Side-chain swaps in a nanobody against D,D-heptose 1,7-bisphosphate phosphatase

The target was D,D-heptose 1,7-bisphosphate phosphatase from the Bacteroidota/Chlorobiota group.

Target sequence: MGISRKVKKAVFLDRDGVINELIYNETGMEYEPPHRTEDIKIIKGVAEALGKLRDNGFELFIISNQPDYAKGKTSLDNLSLVRNKFMEILNKDREIVKEDFYCYHHPEGVTDGFSIDCDCRKPKTLSVDKAVNKYEIDRSSSWMIGDRETDIECGINSQLNTILIKNKYNLYHGKVKPDYTADDLFSAAKIILNKKL

Starting nanobody, numbered sequentially rather than by an antibody scheme: QVQLQESGGGLVQPGGSLRLSCAASGSDYDFHNNGWYRQDPGKGRELVALIVNGRKINYAGSVKGRFTISRDNAKNTVYLEMSSLKPEDTAVYYCNAVGRLRGGDAYVFWGQGTQVTVSS

Every structure and every change in binding described here was computed, and none was measured.

Round 1. Asn58Asp in CDR2 and Tyr107Glu in CDR3 made predicted binding weaker than in the starting nanobody. Asn58 had rested against the target's Gln159, and Tyr107 against its Ser4, Arg5 and Lys6. An acid near those basic residues might seem a natural fit, but the variant could not be placed reliably, so its contacts offered no explanation. The starting nanobody remained the working design.

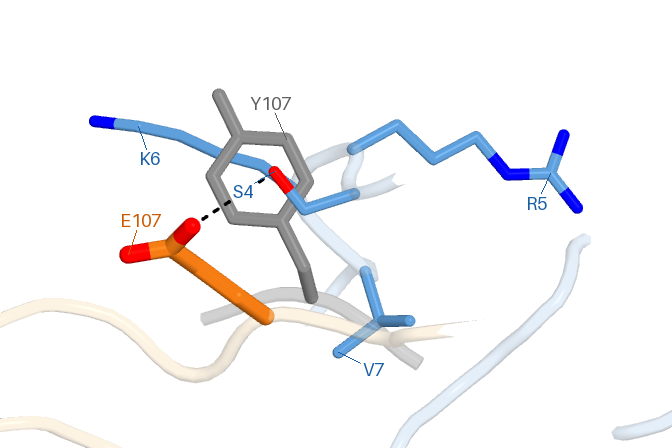
Tyr107Glu beside target Ser4, Arg5, Lys6 and Val7, with the old side chain gray, the new one orange and the target's residues blue. In every panel, a dashed line is a polar contact in that particular model; the text follows the consensus of the predictions, so the two can differ.

Round 2. With Asn58Gly and Tyr107Val, predicted binding was much stronger. Gly58 only grazed the target's Gln159, while Val107 kept the tyrosine's contacts with target Ser4, Arg5 and Lys6. The binder's Leu50 and Val52 now reached target Arg139, and its Lys56 met Gln159. Smaller residues may have let CDR2 settle closer, though neither swap was tested alone. This became the working design.

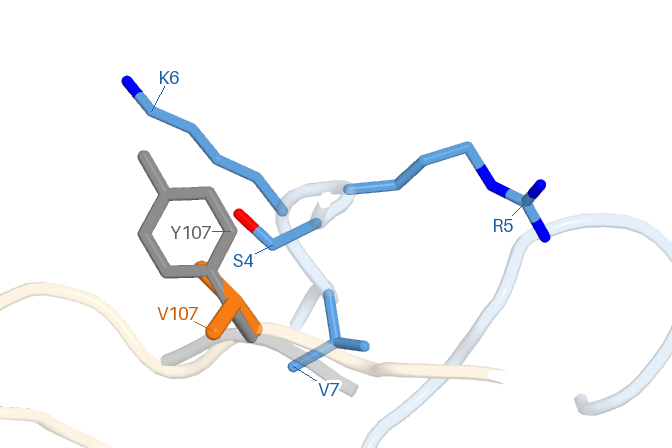
Tyr107Val with target Ser4, Arg5, Lys6 and Val7.

Round 3. Asn33Glu in CDR1 and Val108Leu in CDR3 gave much weaker predicted binding. Asn33 had hydrogen-bonded to the target's Asp138. Glu33 bonded to the backbone of target Arg139 instead, but brought a negative charge close to Asp138, a plausible source of repulsion. Leu108 kept the backbone hydrogen bond to target Arg5 and the contact with Val7, while its side chain traded Arg5 for Glu136. Both swaps were discarded.

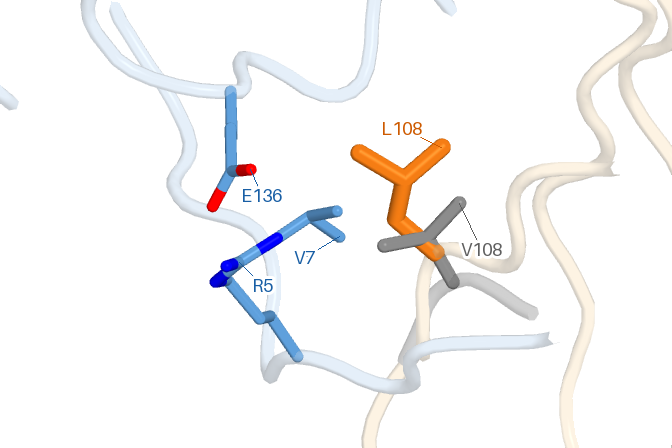
Val108Leu among target Arg5, Val7 and Glu136.

Round 4. Predicted binding was weaker after Leu50Ala in CDR2 and Phe109Leu in CDR3. Ala50 lost the leucine's contact with target Arg139, although its backbone bonded to Gln159. Phe109 had covered target Gly2, Ile3 and Ser4, whereas Leu109 reached only Ser4. New backbone hydrogen bonds from the binder's Arg45 and Lys56 apparently did not make up for the lost packing. The working design was unchanged.

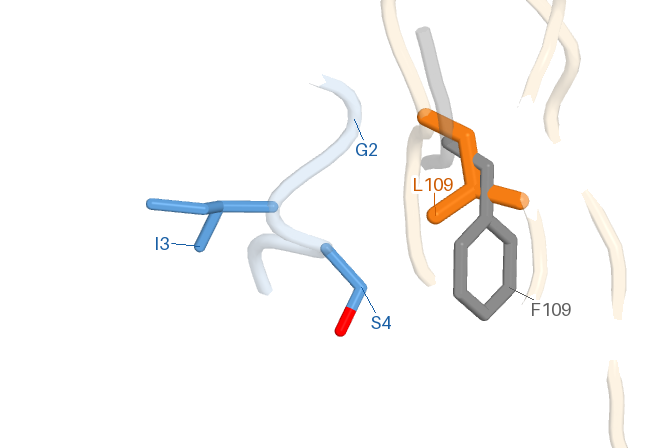
Phe109Leu next to target Gly2, Ile3 and Ser4.

Round 5. Val52Ile, alone in CDR2, left predicted binding much weaker. Val52 had nestled against the target's Arg139, Ser140 and Gln159, and with isoleucine no dependable arrangement of the complex emerged. Isoleucine is only a methylene group larger, which suggested a site with little room to spare. Valine stayed.

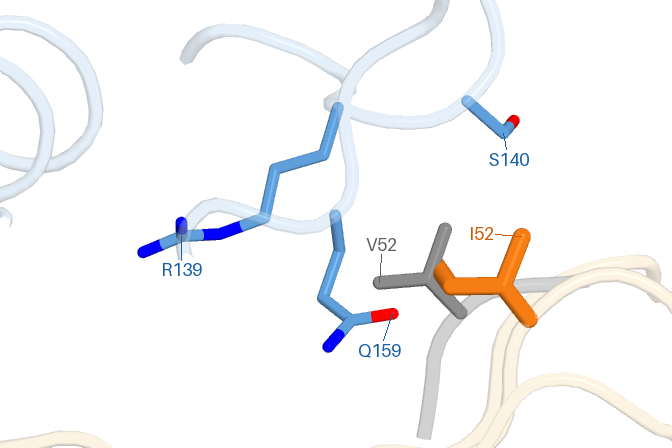
Val52Ile at target Arg139, Ser140 and Gln159.

Round 6. Asn53Asp in CDR2, paired with Val108Leu, left predicted binding about the same. Asp53 lay against the target's Ser140, as the similarly shaped asparagine had. Leu108 again held the backbone bond to target Arg5 and touched Val7 and Glu136. The binder's Trp110 gained a backbone bond to target Gly2, while its Phe109 lost Ile3. The pair was not kept, but its neutrality pointed to Glu33 as the likelier problem in round 3.

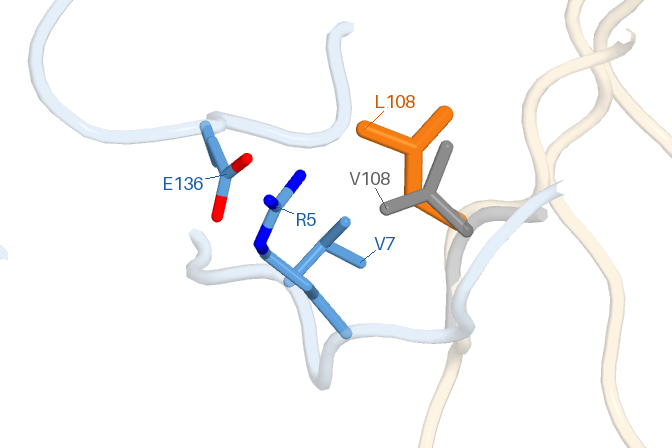
Val108Leu with target Arg5, Val7 and Glu136.

Round 7. Asn33Ser in CDR1 and Ile57Val in CDR2 greatly weakened predicted binding. Serine, probably too short, gave up the asparagine's hydrogen bond to target Asp138, and Val57 lost the isoleucine's faint contact with target Gln159. The binder's Lys56 formed a salt bridge with target Asp179, but left Gln159, and the binder's Val52 lost both Arg139 and Gln159. CDR2 appeared to have slipped from its seat, and neither swap was retained.

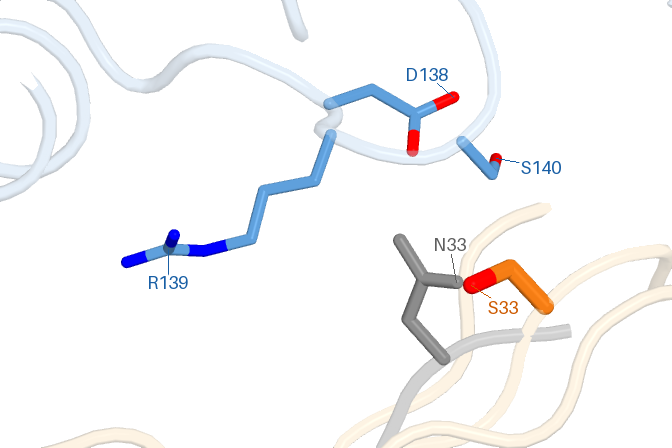
Asn33Ser near target Asp138, Arg139 and Ser140.

Round 8. Val52Ala, made on its own, gave much weaker predicted binding. No trustworthy complex was obtained, but alanine would be expected to leave a gap where valine had met the target's Arg139, Ser140 and Gln159. Together with round 5, this implied a close fit that tolerated neither more bulk nor less. Valine was kept.

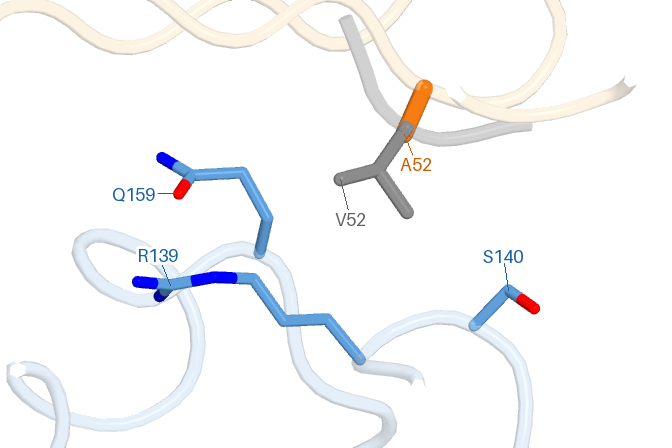
Val52Ala laid onto the earlier design's pose, with target Arg139, Ser140 and Gln159.

Round 9. When Lys56Arg in CDR2 accompanied Val108Leu, predicted binding was weaker. Lys56 had leaned on the target's Gln159; Arg56 bonded to it through the backbone and also hydrogen-bonded to target Asn157. Leu108 kept its backbone bond to target Arg5, but its side chain met only Glu136. The binder's Arg55 gained target Gln159 and Asn161, while its His32, Val107 and Phe109 lost contacts. These mixed changes did not clearly explain the result, and the pair was dropped.

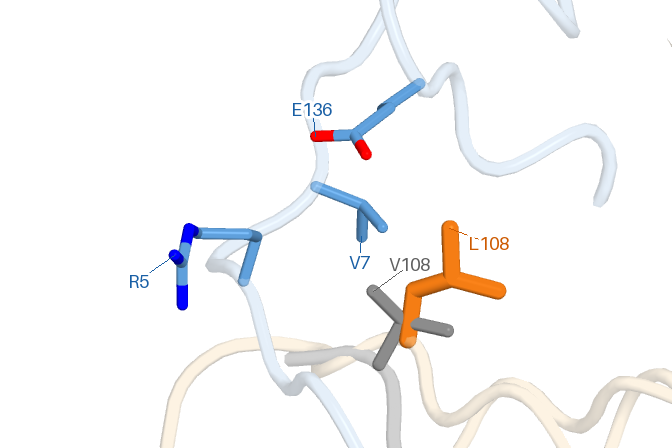
Val108Leu alongside target Arg5, Val7 and Glu136.

Round 10. The single CDR2 swap Gly58Tyr made predicted binding much weaker. Glycine had only brushed the target's Gln159, and the tyrosine variant had no reliable placement. The ring may have crowded the target, or the binder may have benefited from glycine's backbone freedom. A residue with little contact was not necessarily free to change, and Gly58 remained.

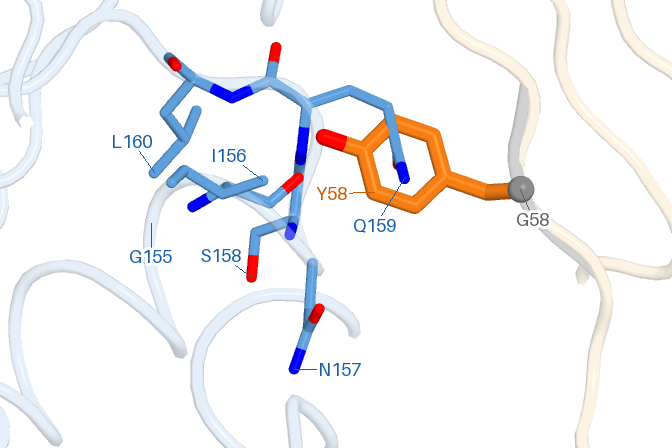
Gly58Tyr laid onto the earlier design's pose, beside target residues Gly155 to Leu160.

Round 11. Leu50Ile, alone in CDR2, made predicted binding stronger. Leucine had contacted the target's Arg139; isoleucine kept that contact and added Gln159. In the framework, the backbone of Arg45 gained a hydrogen bond to Asn133 on a target helix. The two side chains are isomers, so the gain probably came from shape, with branching nearer the backbone fitting this surface better. Ile50 joined the working design.

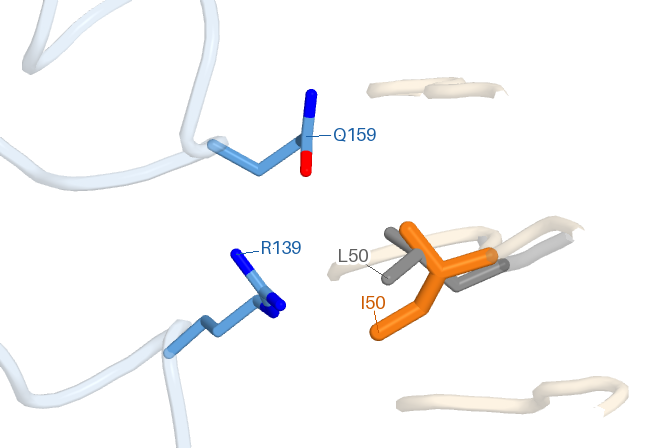
Leu50Ile with target Arg139 and Gln159.

Round 12. His32Gly in CDR1 and Phe109Met in CDR3 produced much weaker predicted binding. His32 had hydrogen-bonded to the target's Asp138 and Ser140, and glycine had no side chain to do so. The binder's Ile50 also lost target Arg139. Met109 touched target Gly2, Ile3 and Ser4, where phenylalanine in this design had met only Ser4, so the missing histidine was the likelier cause. Neither swap went forward.

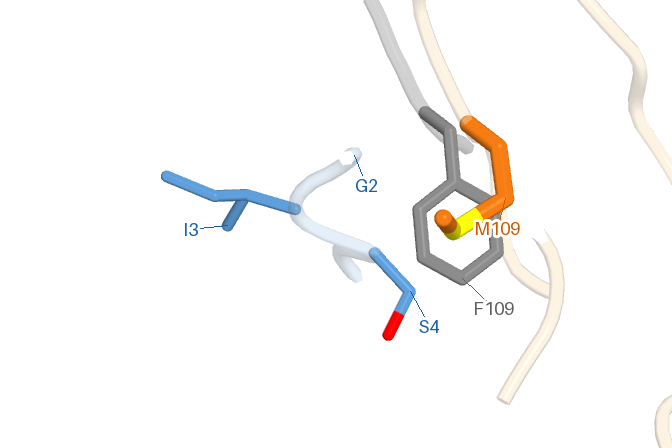
Phe109Met beside target Gly2, Ile3 and Ser4.

Round 13. After Val52Asn and Val108Phe, predicted binding was much weaker. The former put a polar amide in the snug site at target Arg139, Ser140 and Gln159; the latter put a ring where valine had met target Arg5 and Val7. The complex could not be modelled with confidence. Position 52 had already proved sensitive, but either swap could have been responsible, and both were set aside.

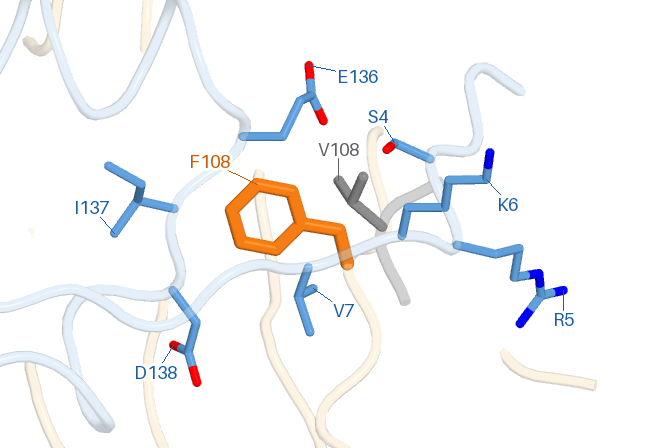
Val108Phe near target Ser4 to Val7 and Glu136 to Asp138.

Round 14. Ile57Phe with Val108Glu weakened predicted binding. Despite its size, Phe57 only skimmed the target's Gln159, like isoleucine before it. Glu108 kept the backbone bond to target Arg5, but its side chain met only Val7, a nonpolar partner poorly suited to a charge. The binder's Ile50 lost target Arg139 and its Val98 lost Val7, which may have outweighed new hydrogen bonds from its Lys56 to target Leu160 and Asn161. The working design stood.

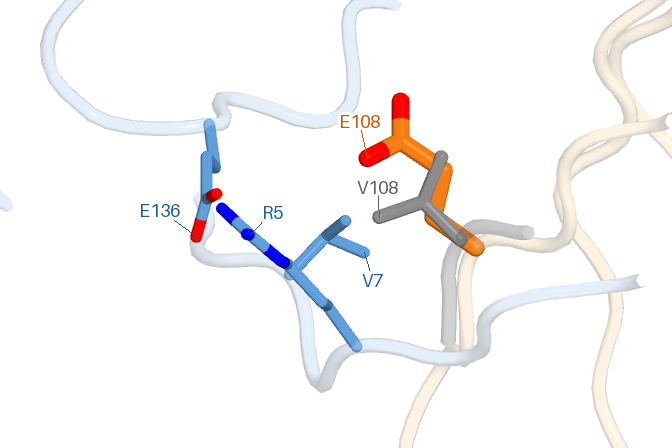
Val108Glu among target Arg5, Val7 and Glu136.

Round 15. Asn53Ser and Gly58Ser, both in CDR2, led to much weaker predicted binding. The original residues had made only glancing contact, with target Ser140 and Gln159 respectively, and the variant yielded no credible complex to inspect. The result fitted a preference for glycine at position 58, although Ser53 could not be ruled out. Both were rejected.

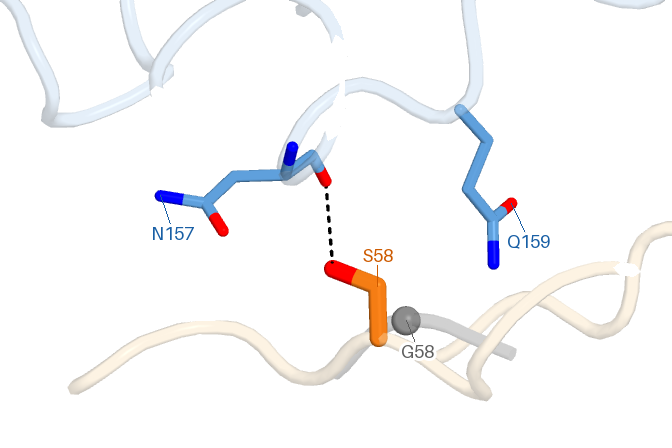
Gly58Ser near target Asn157 and Gln159.

Round 16. With Asn53Glu and Val108Leu, predicted binding was stronger. Asn53 had grazed the target's Ser140, whereas Glu53 made no lasting contact. Leu108 kept the backbone bond to target Arg5, and its side chain moved from Arg5 and Val7 to Glu136. Framework residues Tyr37 and Leu47 came against target Asn133 and Asp129, and the binder's Arg55 met Gln159, while its Lys56 and Val107 lost some packing. A small repositioning may have broadened the interface, but neither swap could be credited alone. Both entered the working design.

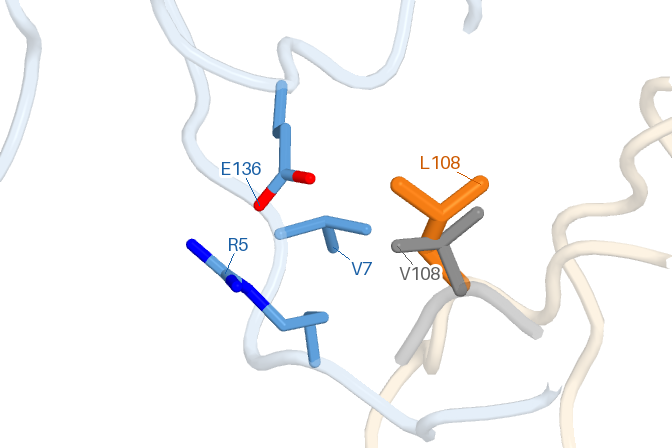
Val108Leu and target Arg5, Val7 and Glu136.

Round 17. Arg55Leu in CDR2 and Val98Thr in CDR3 left predicted binding much weaker. Arg55 had lain along the target's Gln159 and hydrogen-bonded to its Asn161; leucine, shorter and nonpolar, held neither. Val98 had fitted against target Val7 and Asp138, which the more polar threonine hardly reached. The new framework contacts of Tyr37 and Leu47 also disappeared, as did a hydrogen bond from the binder's Lys56 to target Asn157. The pair was discarded.

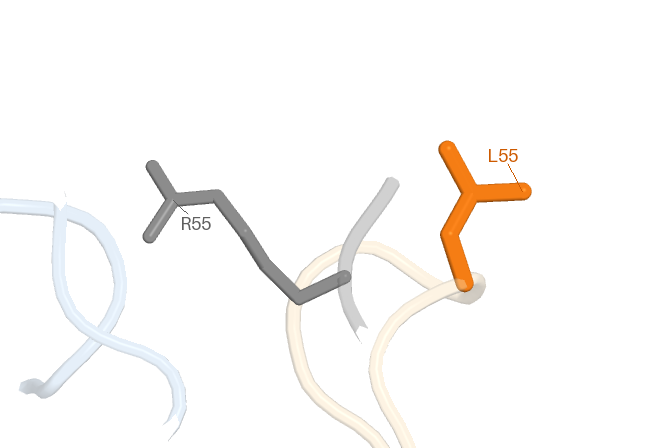
Arg55Leu, with the old binder laid onto the new pose and no target residue close enough to be drawn.

Round 18. Ile57Arg and Leu108Tyr gave much weaker predicted binding. Ile57 had sat at the fringe of target Gln159, while Leu108 had bonded through its backbone to target Arg5 and rested on Glu136. No convincing complex was found. As in round 13, a ring at position 108 may have been too bulky, but it again came with another swap. Neither change was kept.

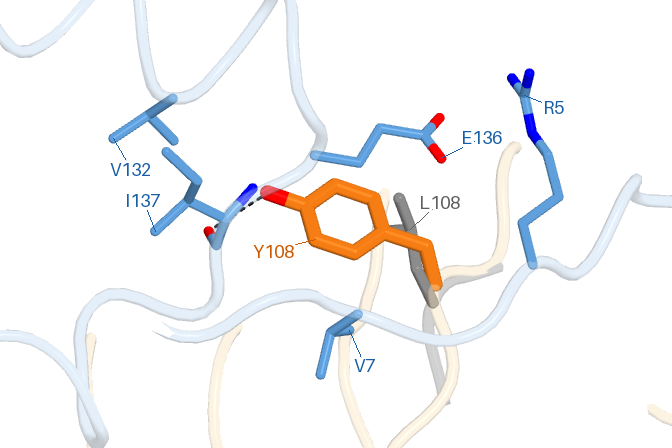
Leu108Tyr near target Arg5, Val7, Val132, Glu136 and Ile137.

The best design overall came from round 16. It carried Leu50Ile, Asn53Glu, Asn58Gly, Tyr107Val and Val108Leu, and its predicted binding was much stronger than at the start, with a confidently modelled interface.

Final nanobody: QVQLQESGGGLVQPGGSLRLSCAASGSDYDFHNNGWYRQDPGKGRELVAIIVEGRKIGYAGSVKGRFTISRDNAKNTVYLEMSSLKPEDTAVYYCNAVGRLRGGDAVLFWGQGTQVTVSS

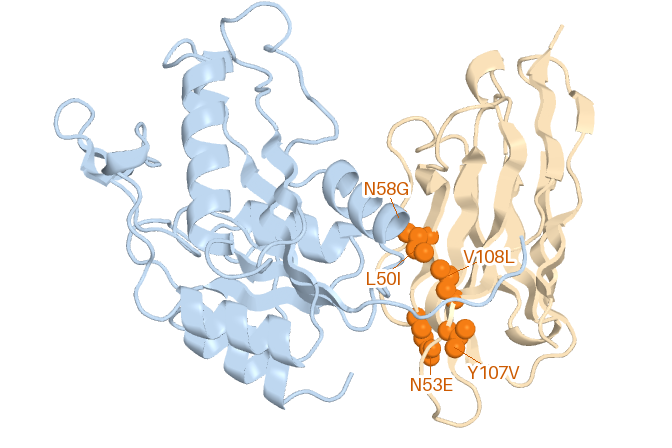
The whole final complex, with the target pale blue, the binder pale orange and the side chains that differ from the start as orange spheres.

Against this target, the predictions favored closely fitted nonpolar side chains at the loop residues Arg139, Ser140 and Gln159. The binder's Ile50, Val52 and Gly58 had the clearest support, each from swaps made singly. Paired swaps suggested keeping the binder's hydrogen-bond donors: His32 and Asn33 for target Asp138, Arg55 for target Asn161, and Lys56 for target Asn157.

Along the target's N-terminal stretch, the favored CDR3 offered a backbone hydrogen bond from position 108 to target Arg5. It also supplied nonpolar packing, with Val98 at target Val7, Val107 and Phe109 at target Ser4, and Leu108 at target Glu136. Framework Tyr37, Arg45 and Leu47 extended the contact to the target's helical Asp129 and Asn133.

The predictions argued against replacing the binder's Val52 or putting a bulky residue at its position 58. Less certainly, they disfavored an acid at position 33, shortened side chains at 32, 33 or 50, and a ring or an acid at 108.